User: How can a small protein grip a surface where greasy side chains lie among charged ones? The target is a saposin B-type domain-containing protein from Ancylostoma, and the binder has 76 residues.

Target sequence: MKGIIVFLVLLCMITPTNQNDCETCLFVMSGYEMFPAVFPTLTGKKLEDFTCSEAKRHRKSEKLCHKLIKEVTQSKTLAKKLKEDYNKETIVYDFCKSELSEKYCP

Starting binder: EKEELEEELAEFDIDDPKYKEKLEKLKKHFQRRINRLESRSGELDPSVVERVKRYFSQWLSAVESAIEAAEEAEEQ

The predicted pose of the binder on its target:
Amino acid sequence: MKGIIVFLVLLCMITPTNQNDCETCLFVMSGYEMFPAVFPTLTGKKLEDFTCSEAKRHRKSEKLCHKLIKEVTQSKTLAKKLKEDYNKETIVYDFCKSELSEKYCP
Amino acid sequence: EKEELEEELAEFDIDDPKYKEKLEKLKKHFQRRINRLESRSGELDPSVVERVKRYFSQWLSAVESAIEAAEEAEEQ
Repeated sequence: MKGIIVFLVLLCMITPTNQNDCETCLFVMSGYEMFPAVFPTLTGKKLEDFTCSEAKRHRKSEKLCHKLIKEVTQSKTLAKKLKEDYNKETIVYDFCKSELSEKYCP
Repeated sequence: EKEELEEELAEFDIDDPKYKEKLEKLKKHFQRRINRLESRSGELDPSVVERVKRYFSQWLSAVESAIEAAEEAEEQ
């Protein structure tokens, strides 16, 4: 049961990564949503690079971060939803659960 | 060039004379989100509350680190 061979069968076990991808999505989307309100010039590529550098610093996937932000910025519907209302505390969770093309959060 | 966050923030809005003040506003925004989430927790699924609170807390920690770095730079 133990050992490296079992771990190869469950290689997704070392990154059984629904939860890790979920945490990455939540972190990335919350930062991407909040920072332009304070730094109006932090938009576009600069915002993406900043957000994803922070994700990497917190040991989250920088590659997934870029993928997530590109999907949101390429869809006017998603971009509008993300900006609609800071009072909807779960909007980032809803994005990561069901609004994006992949379901990163259960 | 040691602190990636410090470099990224300086690169994005280095000309803003209120750079640190804006970081403090970010800190308050994330804290407010956490507070509102806690006050409405009875209306929400507990597992959702925990996850949302966690990512706001992670960003709060990142902003606090950037404020400390900005304070160190000012004293240099």

Advisor: It has to cover nonpolar surface without burying unpaired charges. All structures and effects on binding here come from calculation, not from experiment. Each candidate is compared with the parent, the best design so far. The starting binder has no reliably predicted placement.

User: What does Leu9Ala/Lys22Gln do?

Advisor: Predicted affinity hardly moves, so the parent stays. Binder Gln22, in helix 2, rests against target Phe39, while Ala9 in helix 1 makes no lasting contact. The parent's uncertain placement prevents a comparison of contacts.

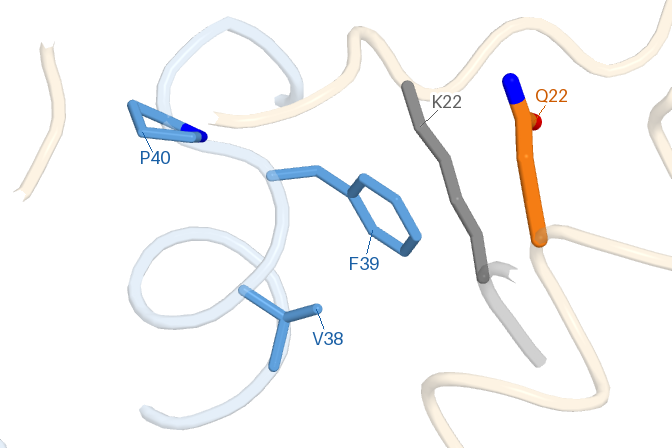
Lys22Gln near target Val38, Phe39 and Pro40, with the old side chain gray, the new one orange and target residues blue. In every panel, a dashed line is a polar contact in that particular model; the discussion ignores those that don't recur across predictions.

User: And Trp59Val, in helix 3?

Advisor: The modelled interaction gets weaker, and the swap is dropped. Valine offers far less surface than tryptophan, but neither design docks convincingly, so contacts cannot explain the result.

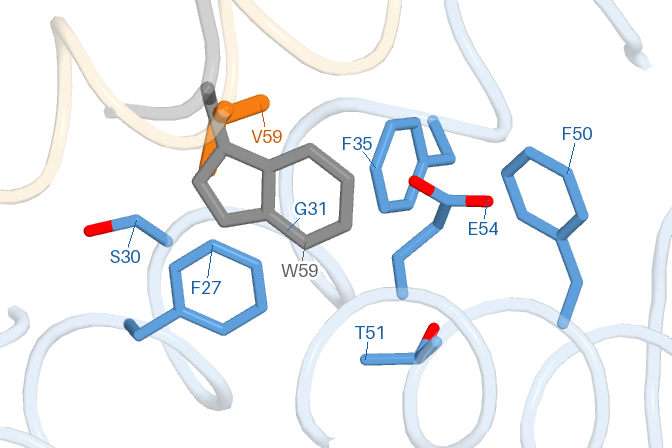
Trp59Val near target Phe27, Phe35 and Phe50.

User: What about Val48Gln/Ala66Phe?

Advisor: This pair is expected to enhance affinity greatly and becomes the parent. The binder now has a defined placement, with Gln48 against target Tyr93 and Phe66 against target Phe50. These longer side chains may secure opposite ends of helix 3, though their contributions cannot be separated.

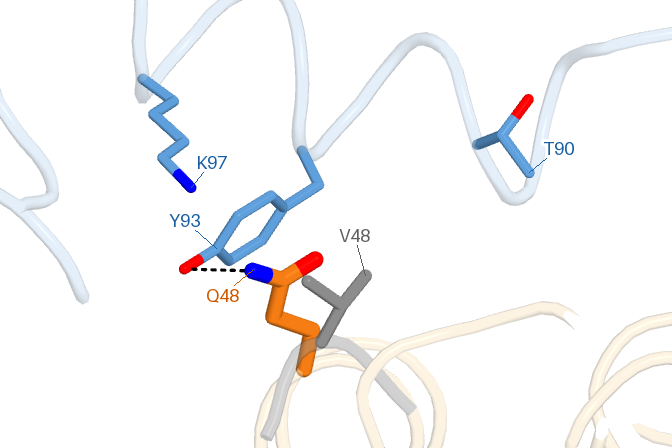
Val48Gln beside target Thr90, Tyr93 and Lys97.

User: How does Arg32Lys/Arg36Asn/Trp59Met fare?

Advisor: Predicted affinity falls sharply, and the placement becomes uncertain. In the parent, which stays, Arg32 and Arg36 of helix 2 form salt bridges with target Asp85 and Glu89, respectively. Binder Trp59 nestles among target Phe27, Phe35 and Phe50 and hydrogen-bonds to the Phe27 backbone. Methionine lacks that ring and its donor, and asparagine has no charge, so several losses may contribute.

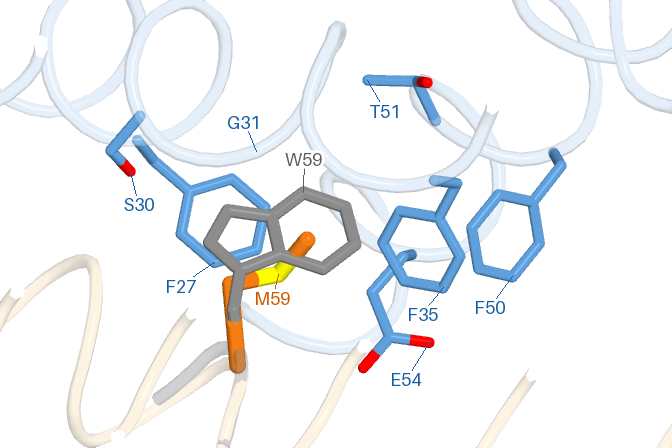
Trp59Met, laid onto the parent's pose, among target Phe27, Phe35 and Phe50.

User: What happens with Glu8Asp/Arg33Ala/Leu44Ile?

Advisor: The modelled interaction gets much weaker, so none is kept. Binder Arg33 lies along target Met34 and pairs with Asp85 and Glu89, whereas alanine only grazes that surface. Shortening binder Glu8 loses its salt bridge to target Arg57, while Ile44, in a binder loop, still meets target Thr90. The lost charge pairs are plausible causes.

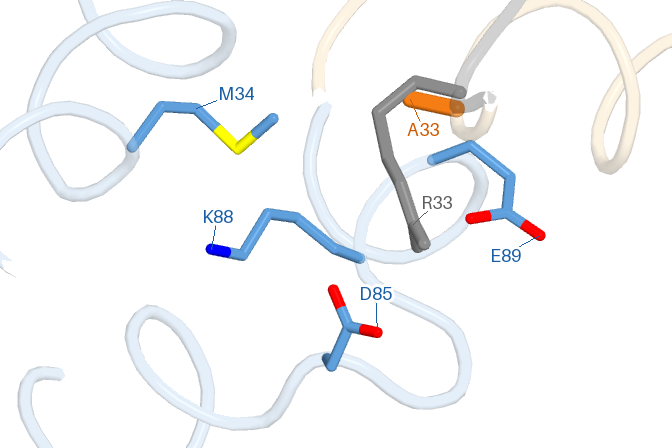
Arg33Ala near target Met34, Asp85 and Glu89.

User: And Lys22Arg?

Advisor: It is expected to reduce affinity and is set aside. Arginine keeps lysine's contacts with target Val38 and Phe39 and adds a hydrogen bond to the Val38 backbone, so the contacts don't account for the decline.

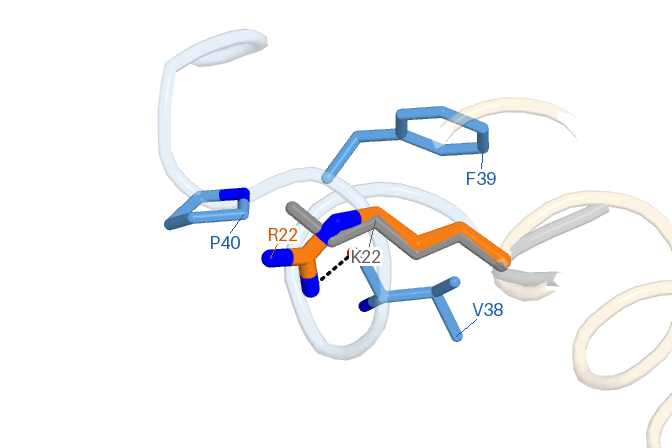
Lys22Arg beside target Val38, Phe39 and Pro40.

User: What of His29Phe/Tyr55Phe/Val63Gln?

Advisor: Computed affinity drops steeply, and the candidate, lacking a dependable placement, is discarded. In the parent, His29 skims target Met34 and Val38, Tyr55 lies against target Glu23, Leu26 and Phe27, and Val63 meets target Phe35. Polar glutamine may suit that last ring poorly, but no swap is isolated.

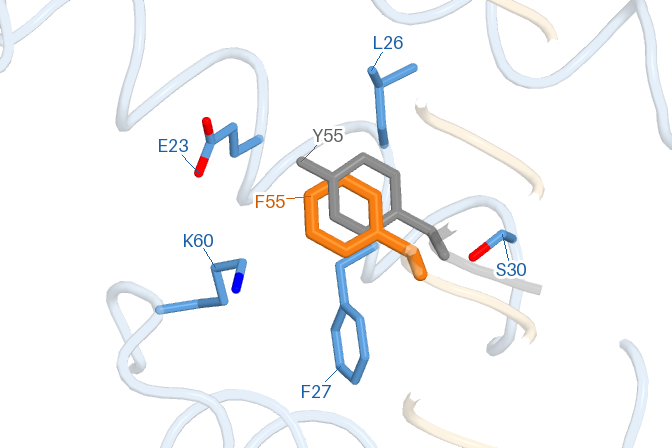
Tyr55Phe, laid onto the parent's pose, near target Glu23, Leu26 and Phe27.

User: What does Glu1Gln do?

Advisor: The modelled interaction gets weaker, so the parent stays. Neither residue at the binder's tip holds a contact with the target, leaving the result unexplained.

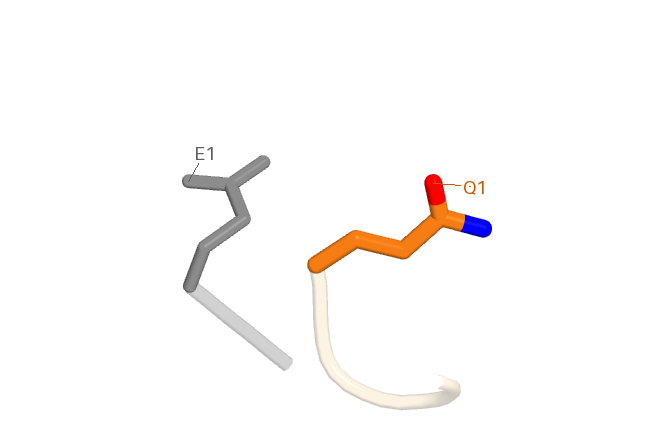
Glu1Gln, with no target residue near enough to draw.

User: And Val52Leu?

Advisor: Predicted affinity is essentially unchanged, and the swap is not adopted. Leucine extends from helix 3 to target Val92 as well as Tyr93, but binder Arg33 loses its salt bridge to target Glu89. The two effects may cancel.

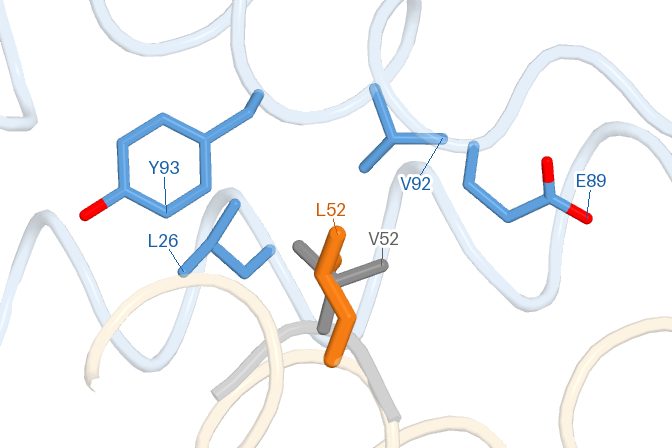
Val52Leu near target Leu26, Val92 and Tyr93.

User: How about Phe12Arg/Tyr19Ile?

Advisor: The pair is expected to reduce affinity and is dropped. From a binder loop, Phe12 touches a hydrophobic cluster of target Phe35, Phe39, Leu42 and Phe50, which arginine abandons. Binder Ile19 retains tyrosine's contact with target Phe39, so suspicion falls on position 12.

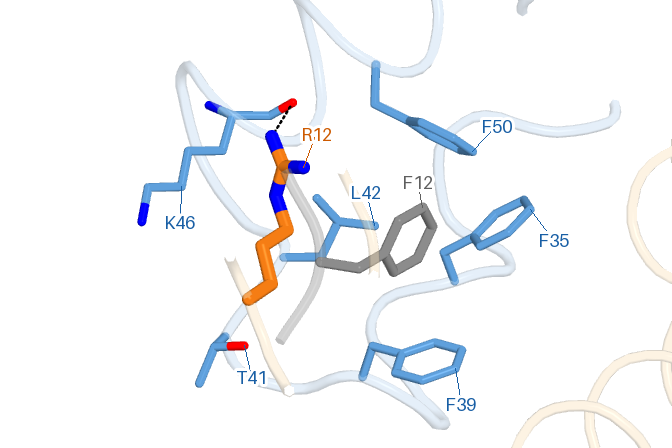
Phe12Arg by target Phe35, Phe39, Leu42 and Phe50.

User: What comes of Lys22Phe/Leu26Pro/Arg40Leu?

Advisor: A far weaker modelled interaction, with no trustworthy placement, leaves the parent standing. Binder Leu26 normally fits against target Met34, Phe35, Val38 and Phe39, and proline there probably disrupts helix 2. Leucine also cannot replace binder Arg40's salt bridge to target Glu89, and the effect of Phe22 is unresolved.

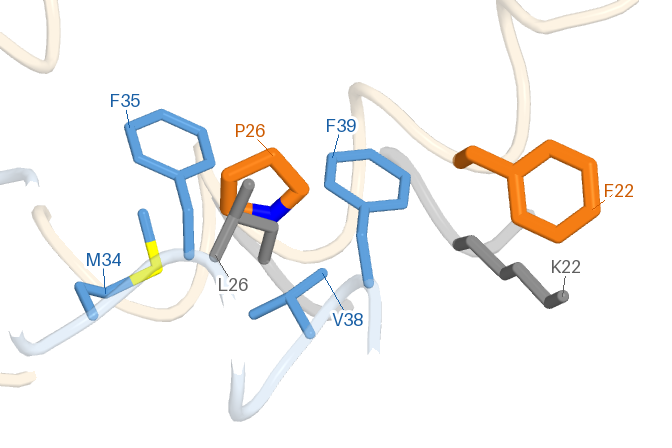
Leu26Pro and Lys22Phe near target Met34, Phe35, Val38 and Phe39.

User: And Phe12Arg alone?

Advisor: Predicted affinity declines, so phenylalanine stays. Arginine again leaves the hydrophobic cluster, this time settling near the like charge of target Lys46. Binder Leu9 and Asp13 pick up contacts with target Phe50 and Phe39, respectively, but apparently cannot make up for the ring.

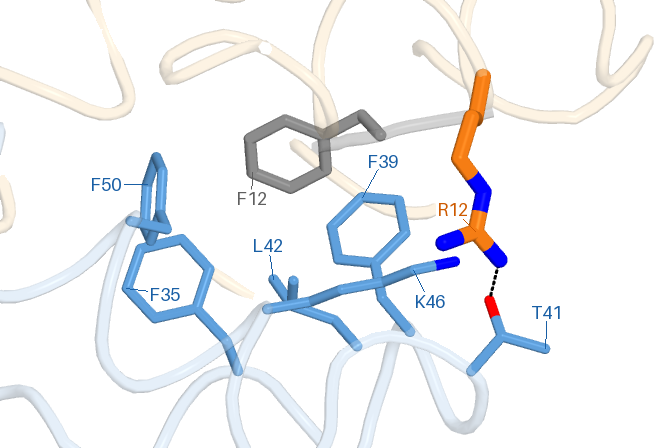
Phe12Arg near target Phe39, Lys46 and Phe50.

User: What about Val52Leu/Gln58Glu/Ala62Val?

Advisor: These helix 3 swaps are expected to enhance affinity, and they make the new parent. Binder Glu58 keeps glutamine's contacts with target Phe27 and His58 and adds a salt bridge to Lys60. Binder Val62 meets target Glu54 more fully than alanine does, and Leu52 again reaches target Val92. Since Val52Leu alone is neutral, the gain probably needs one or both of the others.

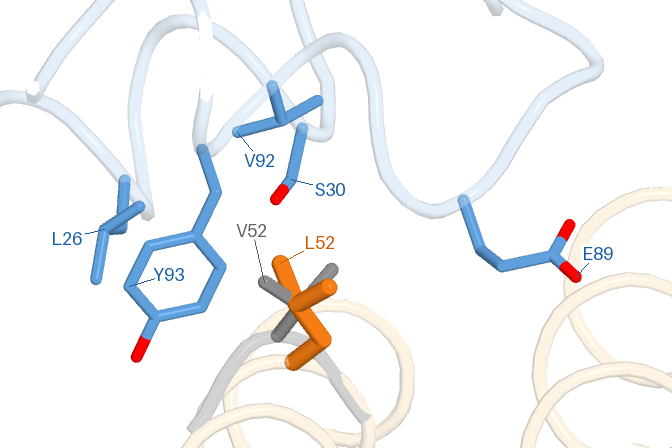
Val52Leu near target Leu26, Val92 and Tyr93.

User: How does Lys22Arg behave in this parent?

Advisor: Computed affinity stays about level, and lysine remains. The hydrogen bond to the backbone of target Val38 appears again without evident benefit.

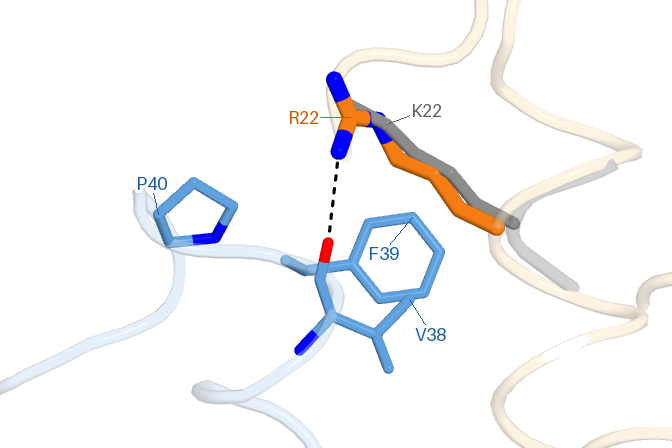
Lys22Arg next to target Val38, Phe39 and Pro40.

User: And Tyr55Val?

Advisor: The modelled interaction gets stronger, and this becomes the parent. Valine keeps the contacts with target Leu26 and Phe27 but gives up Lys60 and a hydrogen bond to Glu23. Elsewhere, binder His29 settles against target Met34, and binder Arg33 trades its salt bridge with target Glu89 for one with Glu33. The smaller side chain may let the helices seat differently, though the contacts alone do not establish why that helps.

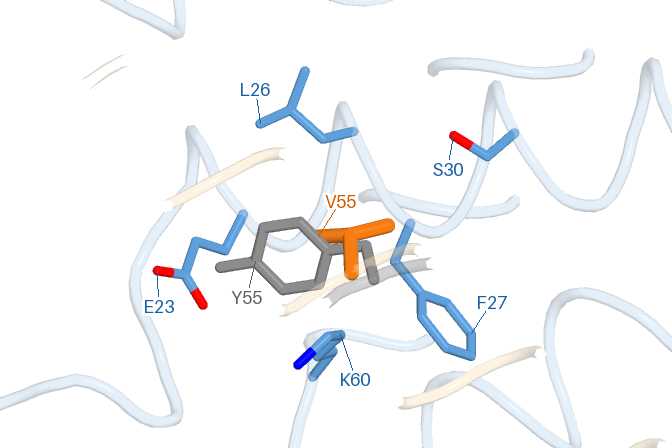
Tyr55Val near target Glu23, Leu26, Phe27 and Lys60.

User: What does Lys22Arg do with Val55 in place?

Advisor: It leaves predicted affinity much the same and is not kept. Arginine bonds to the backbone of target Val38 and now also reaches Pro40, another case of extra contact without a computed gain.

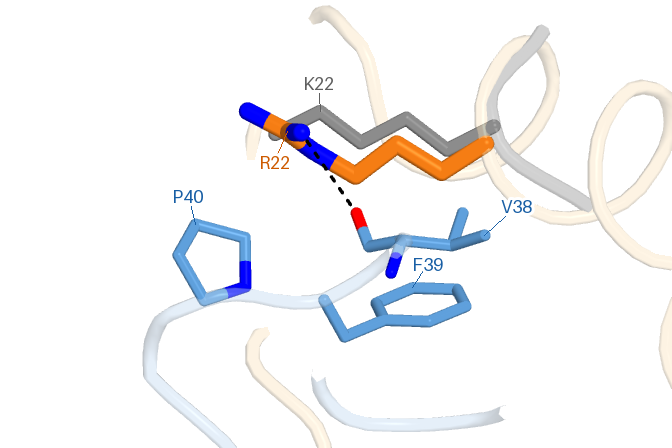
Lys22Arg alongside target Val38, Phe39 and Pro40.

User: What about Phe56Tyr?

Advisor: No real change in affinity is expected, so the parent stays. Both rings extend from helix 3 to target Ser30 and Glu89. The added hydroxyl hydrogen-bonds to the Glu89 backbone, perhaps only repaying the cost of shedding water.

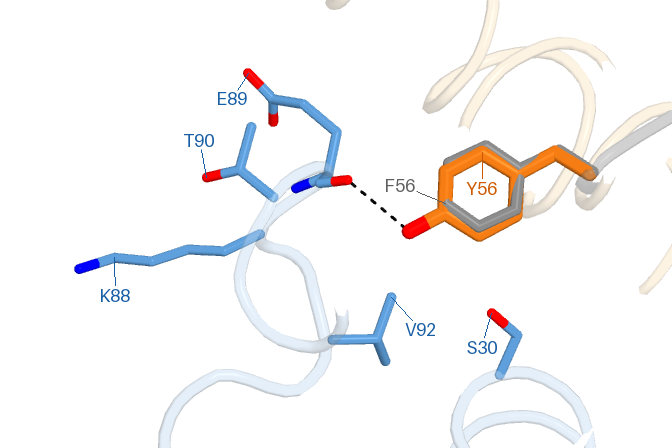
Phe56Tyr near target Ser30 and Glu89.

User: And Tyr19Leu/Lys25Met/Phe56Tyr?

Advisor: The modelled interaction is about as strong as before, and none is carried forward. Binder Leu19 still touches target Phe39, Met25 makes fuller contact with target Val38 than lysine does, and Tyr56 repeats its hydrogen bond. These positions seem to allow some variation.

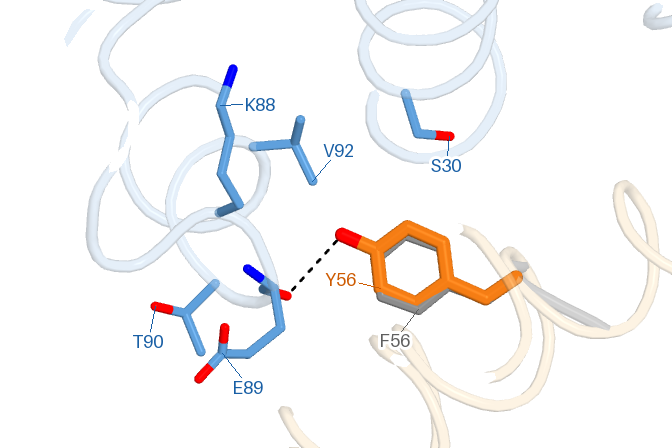
Phe56Tyr beside target Ser30, Glu89 and Thr90.

User: What does Val63Pro do?

Advisor: It is expected to reduce affinity and is dropped. Valine's light touch on target Phe35 disappears, and binder Leu26 loses contact with target Met34. Proline lacks the backbone NH needed for helical hydrogen bonding, so it may distort helix 3.

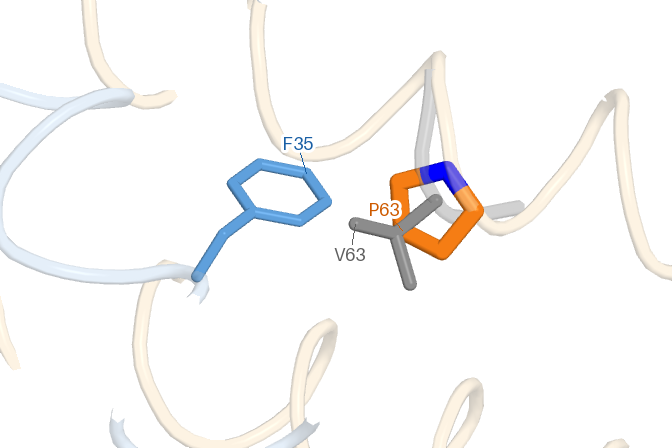
Val63Pro near target Phe35.

User: Which design is best overall?

Advisor: The one carrying Val48Gln/Val52Leu/Tyr55Val/Gln58Glu/Ala62Val/Ala66Phe. Its interface is confidently modelled, and its predicted affinity is far above that of the start.

Final binder: EKEELEEELAEFDIDDPKYKEKLEKLKKHFQRRINRLESRSGELDPSQVERLKRVFSEWLSVVESFIEAAEEAEEQ

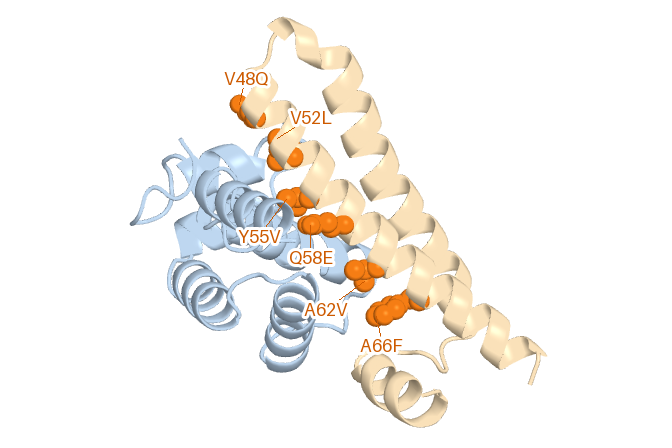
The final complex, with the target pale blue, the binder pale orange and the changed side chains as orange spheres.

User: So what does this target want from a binder?

Advisor: The predictions favor a hydrophobic center, with binder Phe12, Leu26, Phe30, Trp59 and Phe66 covering the patch around target Met34, Phe35, Phe39 and Phe50. Large aromatic rings at binder positions 12 and 59 have the most direct support. Along helix 3, the favored design sets Gln48 and Leu52 against target Tyr93 and a compact Val55 against target Leu26 and Phe27.

Around that center, the models favor complementary charges: binder arginines 33 and 40 facing target Glu33 and Glu89, binder Glu8 facing target Arg57, and binder Glu58 facing target Lys60. Support for these comes from contacts and combined swaps, so their individual worth is uncertain.

The predictions argue against a positive charge at binder position 12, shrinking Trp59, stripping arginines from helix 2, and putting proline in the contact helices. Extra hydrogen bonds from binder positions 22 and 56 bring no predicted gain.